# Nanobody replacements against a *Periweissella fabaria* protein

An arginine stands out at this binding site, a long, positively charged side chain on a loop just past the end of a helix. It belongs to the target, a conserved phage C-terminal domain-containing protein from *Periweissella fabaria*, and the binder is a nanobody (VHH). All structures and binding outcomes described here come from computation, and none has been measured.

Target sequence: MNSEQSTDRNQEACTQIITHLNAKTGRRYNPKAISTRKLLNARLQEGYQVEDFIKVIDTKVSHWLNDEKYNMYLRPGTLFGAKFDNYINENVSNSDKRNGSCSDEEVWYE

Starting nanobody: QVQLVESGGGLVQPGGRLRLSCAASGFTSKPIYEQWYRQSPGTERELVAAINGQIPRTDYGDSVKGRFTISRDNAKTTVYLEMNSLKPEDTATYYCSAYADYKLYWGRGTQVTVSS

Computed backbone of the complex, before any changes:
Amino acid sequence: MNSEQSTDRNQEACTQIITHLNAKTGRRYNPKAISTRKLLNARLQEGYQVEDFIKVIDTKVSHWLNDEKYNMYLRPGTLFGAKFDNYINENVSNSDKRNGSCSDEEVWYE
Amino acid sequence: QVQLVESGGGLVQPGGRLRLSCAASGFTSKPIYEQWYRQSPGTERELVAAINGQIPRTDYGDSVKGRFTISRDNAKTTVYLEMNSLKPEDTATYYCSAYADYKLYWGRGTQVTVSS
């Protein structure tokens, strides 16, 4: 495995993901922060793609940005930490998740 | 083809002023986030200022707060960085950046040198 290649792709992905988060929330998260990089790299190594992070950001922004109680959770630690799998599954249609979770994947394969 | 072209850099004395411009062309969608970064030789690129196209917010690096102002014209084709009270430590290449269509674009940079 070439760690230098993986690091370069992950650095570009991290910059894009955090730029998107900042653009949607009006916040200034640092894409070079070590804790943020660790979270993003962990999810990328699990096989998630940049598009998955973008979907999580967009969905949770729609839910939380204007919520006085929950807007504080629009941060890398919350969005890309232990609950990332939960949040990514919120983006899949609930009617399709259990019976047709393959429908989104089938669109990808077609 | 997307282009970002910086201008307005130059040599200026300490305490002086400069106004940088970033002319954007070739975008099919409006940028939703625009930024100025700077880099001195041997250092990492650092954020100077950002302006959000979706939310009425601007943000600044700690070292430039109160001295620099980012703005955008009404047509949203040009982003400005007004730099006041310039210091030698502001010497750097200044880059504009725009985020649009899930892509981050960079200009070529313009040099700012603050020296007596």
């Amino acid at each position: 495995m070439n760690s230098e290649q993986s690091t370069d792709r992950n650095q570009e992905a991290c910059t894009q993901i955090i730029t998107h988060l900042n653009a949607k929330t009006g916040r200034r998260y640092n894409p070079k922060a070590i804790s943020t990089r660790k979270l993003l790299n962990a999810r990328l190594q699990e096989g998630y793609q940049v598009e998955d992070f973008i979907k999580v950001i967009d969905t949770k922004v729609s839910h939380w940005l204007n919520d006085e109680k929950y807007n504080m959770y629009l941060r890398p630690g919350t969005l890309f930490g232990a609950k990332f799998d939960n949040y990514i599954n919120e983006n899949v249609s609930n009617s399709d998740k259990r019976n047709g979770s393959c429908s989104d994947e089938e669109v990808w394969y077609e | 083809q997307v282009q970002l072209v910086e201008s307005g850099g130059g040599l200026v004395q300490p305490g002086g002023r400069l106004r940088l411009s970033c002319a954007a062309s070739g975008f099919t969608s409006k940028p939703i986030y625009e930024q100025w970064y700077r880099q001195s030789p041997g250092t990492e690129r650092e954020l100077v200022a950002a302006i959000n196209g979706q939310i009425p917010r601007t943000d600044y690096g700690d070292s430039v707060k109160g001295r620099f102002t980012i703005s955008r014209d009404n047509a949203k084709t040009t982003v400005y960085l007004e730099m006041n009270s310039l210091k030698p430590e502001d010497t750097a290449t200044y880059y504009c950046s725009a985020y649009a269509d899930y892509k981050l674009y960079w200009g070529r940079g313009t040099q700012v040198t603050v020296s007596s």

Numbering is sequential along each chain and follows no antibody scheme. In the starting model the arginine, target R28, forms a salt bridge with binder D59, while all three CDRs touch the helix that carries target T19, H20 and A23. Each variant is made from the best design so far, called the template, and is compared with it.

## 1. Y33→E

Replacing binder Y33 in CDR1 with glutamate is favored by the calculation. The tyrosine lies against target N22 and A23. The glutamate keeps the A23 contact and adds a salt bridge to target R28, a charge pairing that plausibly accounts for the gain.

The binder also shifts. Its I55 now reaches target L65 and its Y99 reaches target A23, while its D59 stops resting against R28 and its Y102 loses a backbone hydrogen bond to target Q16. These changes may contribute too. The variant becomes the template.

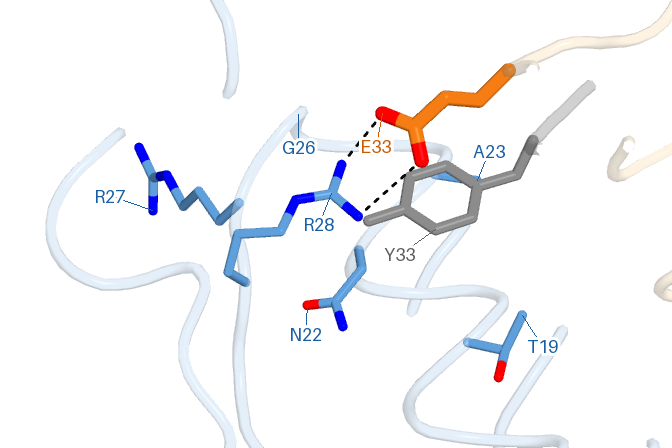
Binder Y33→E beside target T19, N22, A23 and G26 to R28, with the old side chain gray, the new one orange and target residues blue. Each close-up shows one of several predicted models, with close polar atoms joined by dashes; the discussion ignores those that don't recur across predictions.

## 2. I55→V

The calculation is indifferent to I55→V in CDR2. Isoleucine sits against target T25 and L65, and valine, one carbon smaller, touches the same pair in a shifted pose. Both are branched and nonpolar, so the extra carbon appears dispensable. The template keeps I55.

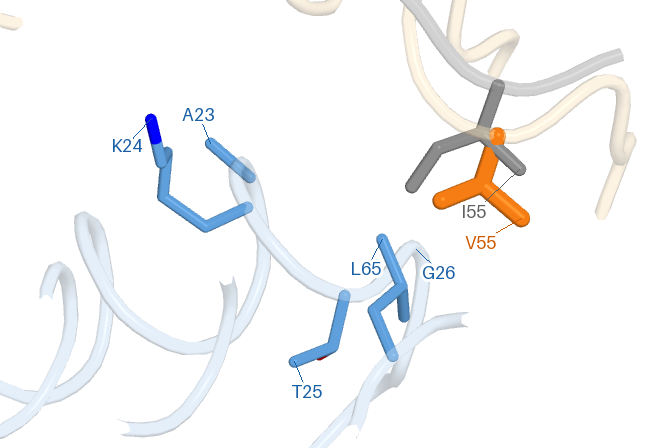
Binder I55→V with target A23, K24, T25, G26 and L65.

## 3. Y99→H

In CDR3, Y99→H is expected to hurt badly. The tyrosine spreads across target T19, H20 and A23 and hydrogen bonds to H20. With histidine, the binder cannot be placed reliably, so its new contacts are unknown. A smaller, more polar ring probably cannot cover the same stretch of helix or reach the same hydrogen bond partner. Y99 stays.

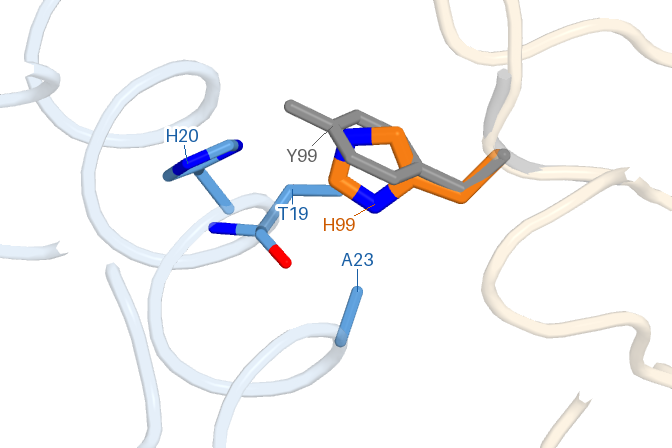
Binder Y99→H laid onto the template's pose, with target T19, H20 and A23.

## 4. Y99→F + Y102→H

The paired CDR3 replacements Y99→F + Y102→H are strongly disfavored by the calculation. In the template, Y99 hydrogen bonds to target H20, and Y102 leans on target H20 and I54. The variant yields no dependable model of the complex. Phenylalanine lacks the tyrosine hydroxyl, and histidine offers less nonpolar surface, so either change could be responsible, and this variant cannot separate them. Both tyrosines are retained.

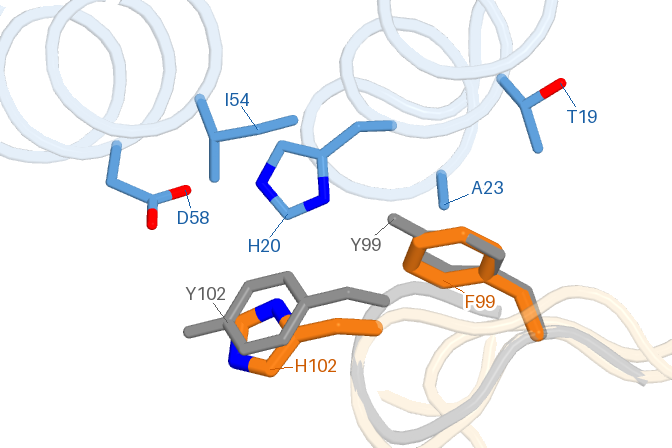
Binder Y99→F + Y102→H overlaid on the template's pose, with target T19, H20, A23, I54 and D58.

## 5. R57→K

Exchanging binder R57 in CDR2 for lysine is expected to help. Arginine touches target G26 in the loop and hydrogen bonds to its backbone, and lysine does both as well, with the same positive charge. The contacts therefore leave the improvement unexplained. K57 joins E33 in the template.

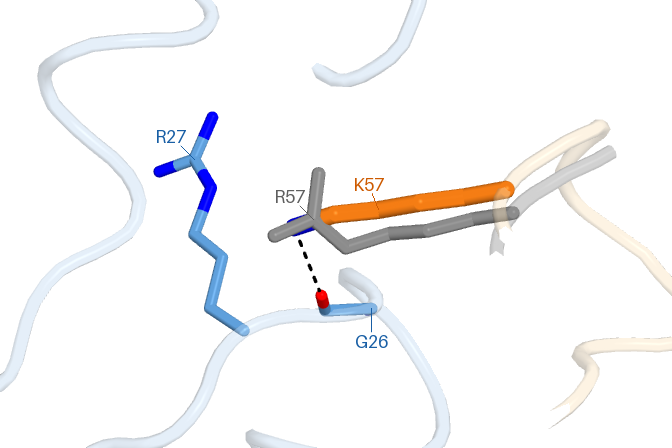
Binder R57→K next to target G26 and R27.

## 6. I32→S

The CDR1 replacement I32→S is heavily disfavored by the calculation. Isoleucine makes a nonpolar contact with target A23, whereas serine hydrogen bonds to target K24. The pose moves, and binder I55 loses touch with target T25. Alanine's methyl group suits a hydrophobic neighbor, and the new hydrogen bond, which has to compete with water, seems a poor substitute. The template is unchanged.

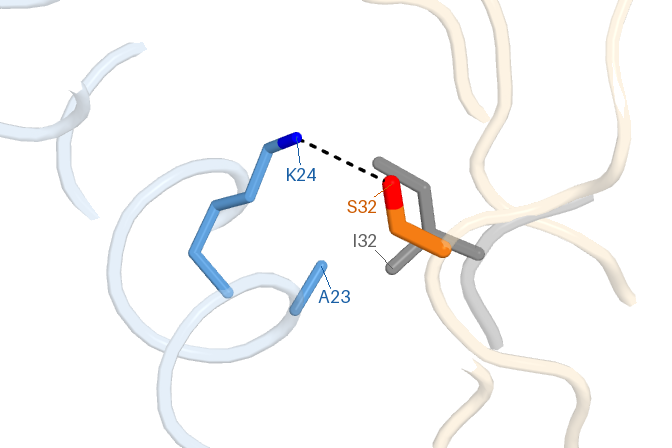
Binder I32→S with target A23 and K24.

## 7. E33→Q

Glutamine in place of binder E33 is expected to hurt. The glutamate's salt bridge to target R28 disappears, and the glutamine settles against target A23 as the binder shifts. The two side chains are nearly the same size and shape, which suggests that negative charge is what matters at this CDR1 position. E33 is kept.

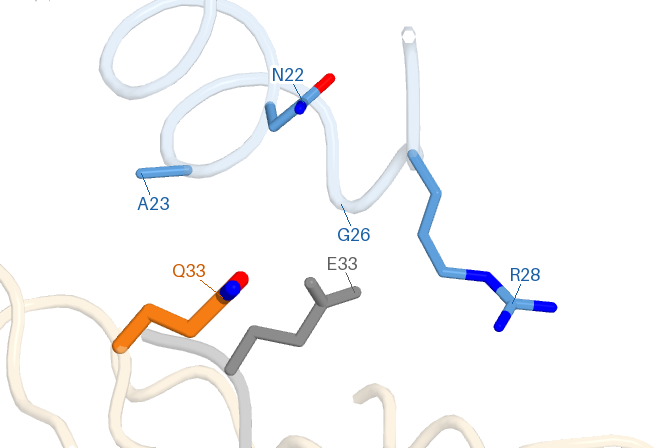
Binder E33→Q among target N22, A23, G26 and R28.

## 8. N52→S

With N52→S in CDR2, the design is strongly disfavored by the calculation. Asparagine hydrogen bonds to the backbone of target A23, near the end of the helix. The serine variant has no trustworthy pose. Serine can also form hydrogen bonds, but it is shorter and may fail to span the gap. N52 remains.

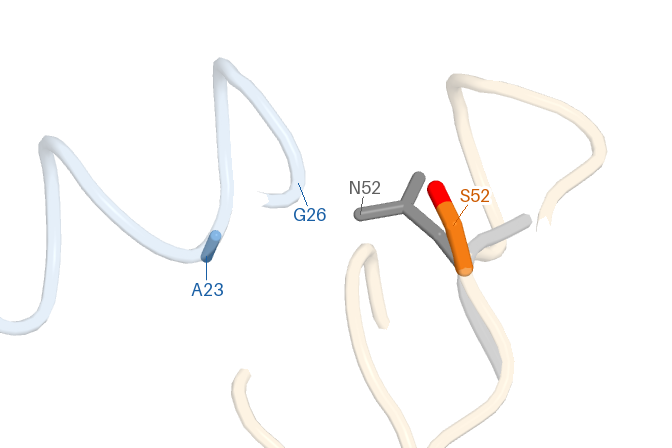
Binder N52→S superimposed on the template's pose, with target A23 and G26.

## 9. I55→V + P56→N

Together, the CDR2 replacements I55→V + P56→N are favored by the calculation. Valine preserves the contacts with target T25 and L65, and neither proline nor asparagine at position 56 touches the target consistently. Elsewhere, binder L47 in the framework comes to rest on target R28, and binder Q54 on target K24. Binder K57 no longer lies against target G26, though their hydrogen bond survives.

Valine alone makes no clear difference in variant 2, which hints that removing the rigid proline lets the loop seat differently. However, that comparison uses an earlier template, and P56→N is not tested alone, so the credit belongs to the pair. Both replacements are carried forward.

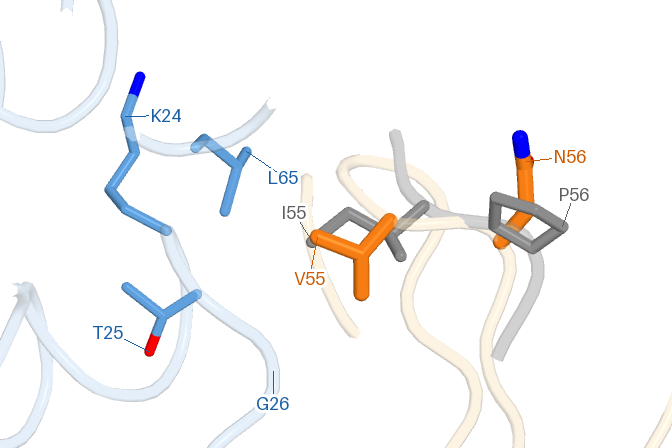
Binder I55→V + P56→N, with the old binder laid onto the new pose beside target K24, T25, G26 and L65.

## 10. N52→I

Isoleucine at binder position 52 is expected to hurt severely. The template's asparagine hydrogen bonds to the backbone of target A23, while the variant finds no convincing placement. Isoleucine is broadly similar in size, but its branched hydrocarbon side chain cannot make that bond and would probably leave a polar backbone group without a partner. The template keeps its asparagine.

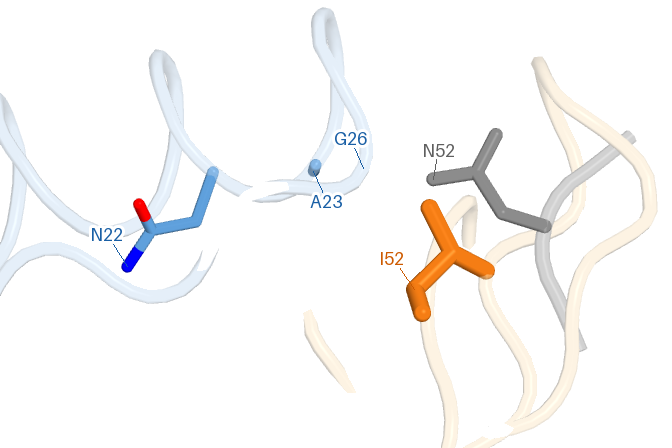
Binder N52→I near target N22, A23 and G26.

## 11. N52→M

N52→M is sharply disfavored by the calculation. Methionine is flexible and unbranched, yet it has no side-chain donor to replace the hydrogen bond to the backbone of target A23, and again no reliable complex emerges. Since a small polar residue and two differently shaped nonpolar ones all fare poorly, the position likely needs both the reach and the hydrogen bonding of asparagine's amide. N52 is retained.

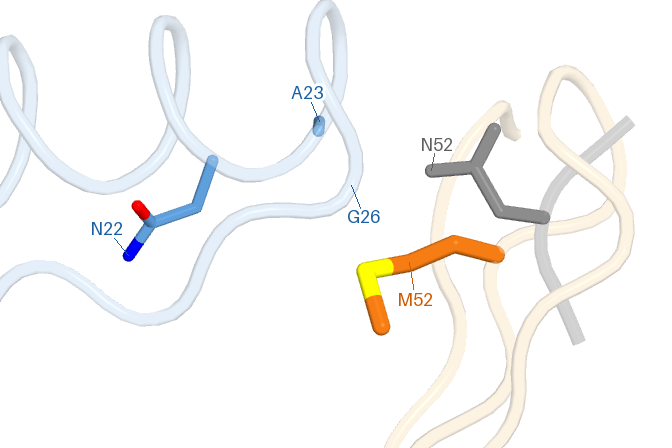
Binder N52→M near target N22, A23 and G26.

## 12. D59→Q

D59→Q in CDR2 is expected neither to help nor to hurt. Aspartate forms a salt bridge with target R28. Glutamine trades this for a hydrogen bond to R28 and another to the backbone of target G26. The two neutral bonds may make up for the lost charge pairing, in contrast to glutamine at binder position 33, which gains no such bonds. The template stays with D59.

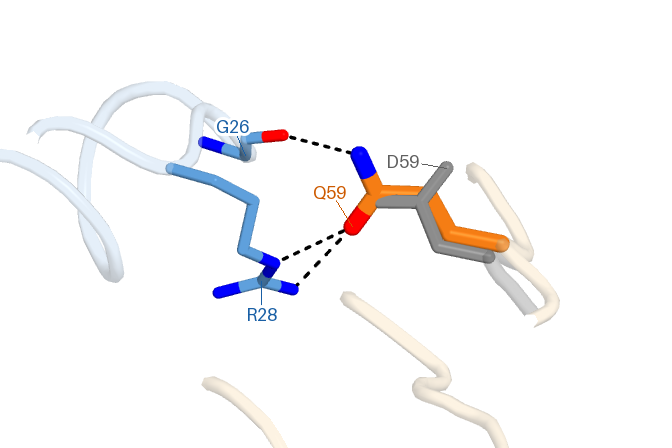
Binder D59→Q with target G26 and R28.

## 13. F27→M

The calculation rates F27→M in CDR1 about level with the template. Phenylalanine lies against target Y109, near the C-terminus, and their backbones share a hydrogen bond. Methionine makes no lasting target contact, while binder E33 picks up one with target A23. Either that gain offsets the loss, or this hold on the target's tail contributes little. F27 stays in place.

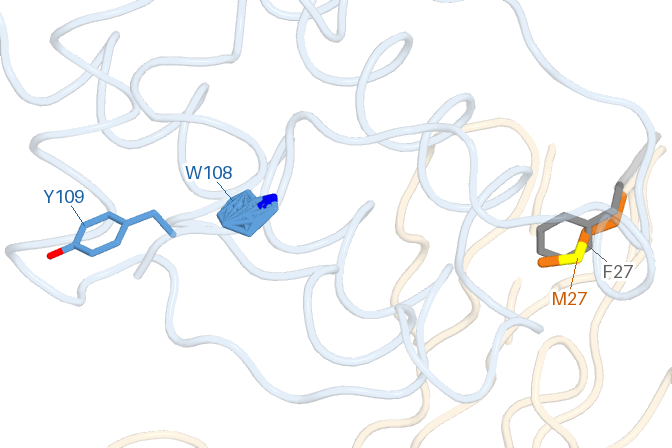
Binder F27→M with target W108 and Y109.

## 14. K30→R + I32→S

Combining K30→R + I32→S in CDR1 is disfavored by the calculation. Lysine rests on target W108, whereas arginine finds no steady partner. Serine again exchanges the nonpolar contact with target A23 for a hydrogen bond to target K24.

Variant 6 makes the serine the likely cause. The penalty is milder here, but the template differs, so this does not show that arginine compensates. Neither replacement is adopted.

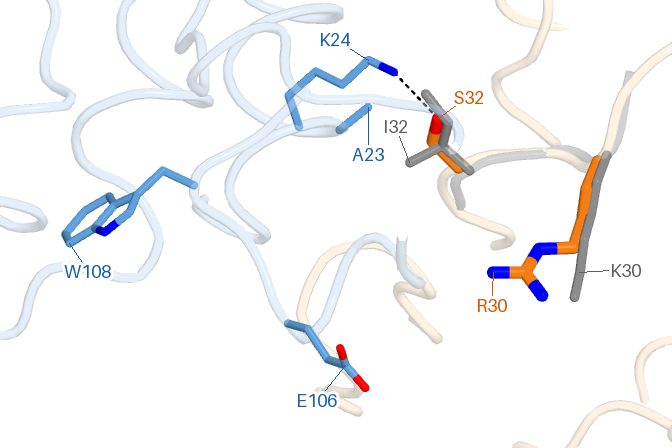
Binder K30→R + I32→S with target A23, K24, E106 and W108.

## 15. L104→P

Proline in place of binder L104 in CDR3 is expected to hurt. Leucine leans on target T19 in the helix, and proline has no consistent contact with the target. Losing that nonpolar coverage is the simplest explanation, although proline also restricts the backbone and could disturb the loop that carries Y99 and Y102. L104 is kept.

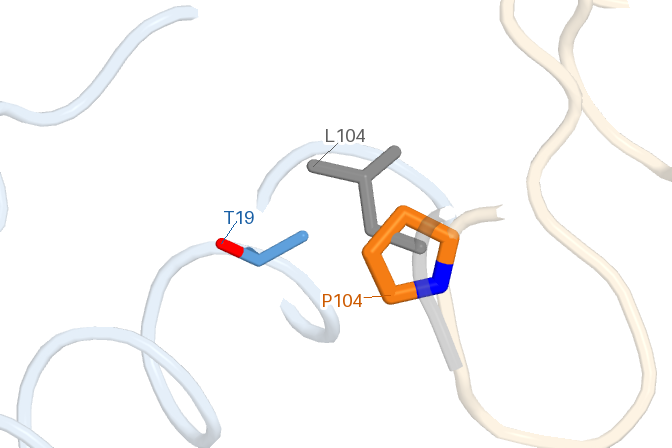
Binder L104→P beside target T19.

## 16. I32→K

I32→K in CDR1 is strongly disfavored by the calculation. Isoleucine covers target A23, and with lysine the binder's position becomes too uncertain to assign contacts. A charged group is probably ill suited to this nonpolar spot, and nearby target K24 may repel it. Along with the serine variants, this points to a need for a hydrophobic side chain. I32 remains.

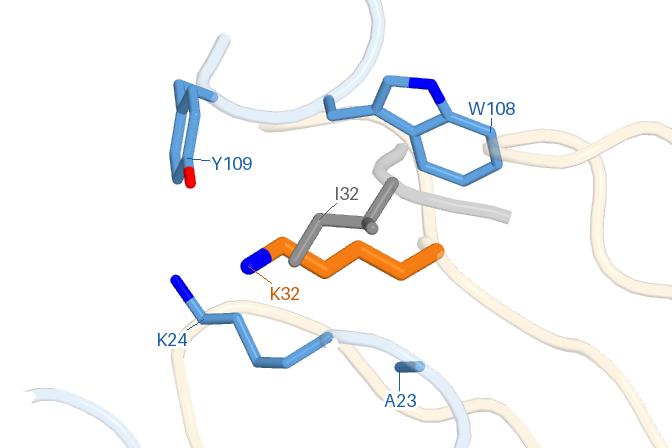
Binder I32→K with target A23, K24, W108 and Y109.

## The final design and what the target wants

The best design is variant 9, which carries Y33→E + I55→V + P56→N + R57→K. It is strongly favored by the calculation over the starting nanobody, though its interface is predicted with only moderate confidence.

Final nanobody: QVQLVESGGGLVQPGGRLRLSCAASGFTSKPIEEQWYRQSPGTERELVAAINGQVNKTDYGDSVKGRFTISRDNAKTTVYLEMNSLKPEDTATYYCSAYADYKLYWGRGTQVTVSS

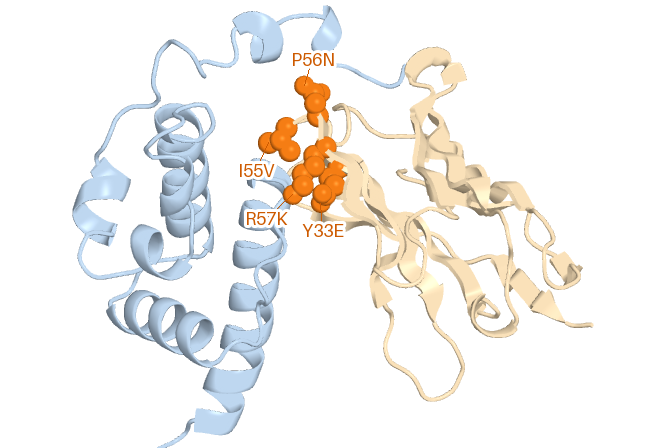
The whole final complex, with the target pale blue, the binder pale orange and side chains that differ from the start as orange spheres.

Along the target helix, the predictions favor nonpolar coverage combined with well-placed hydrogen bonds. That means hydrophobic binder I32 on target A23, binder N52 bonding to the A23 backbone, binder Y99 across target T19, H20 and A23, and binder L104 on T19. Binder Y102 covers target H20 and I54, although its individual importance is untested.

At the adjoining loop, they favor a negative charge at binder position 33 facing target R28, while position 59 accepts either aspartate or glutamine. Lysine is preferred to arginine at binder position 57, beside target G26. Either isoleucine or valine at position 55 serves against target T25 and L65, with V55 and N56 the best pairing tried. The contact between binder F27 and the target's tail appears less demanding.

The changes to avoid, according to the predictions, are polar or charged side chains at binder position 32, loss of the charge at 33, departures from asparagine at 52, histidine at 99, the combination Y99→F + Y102→H, and proline at 104.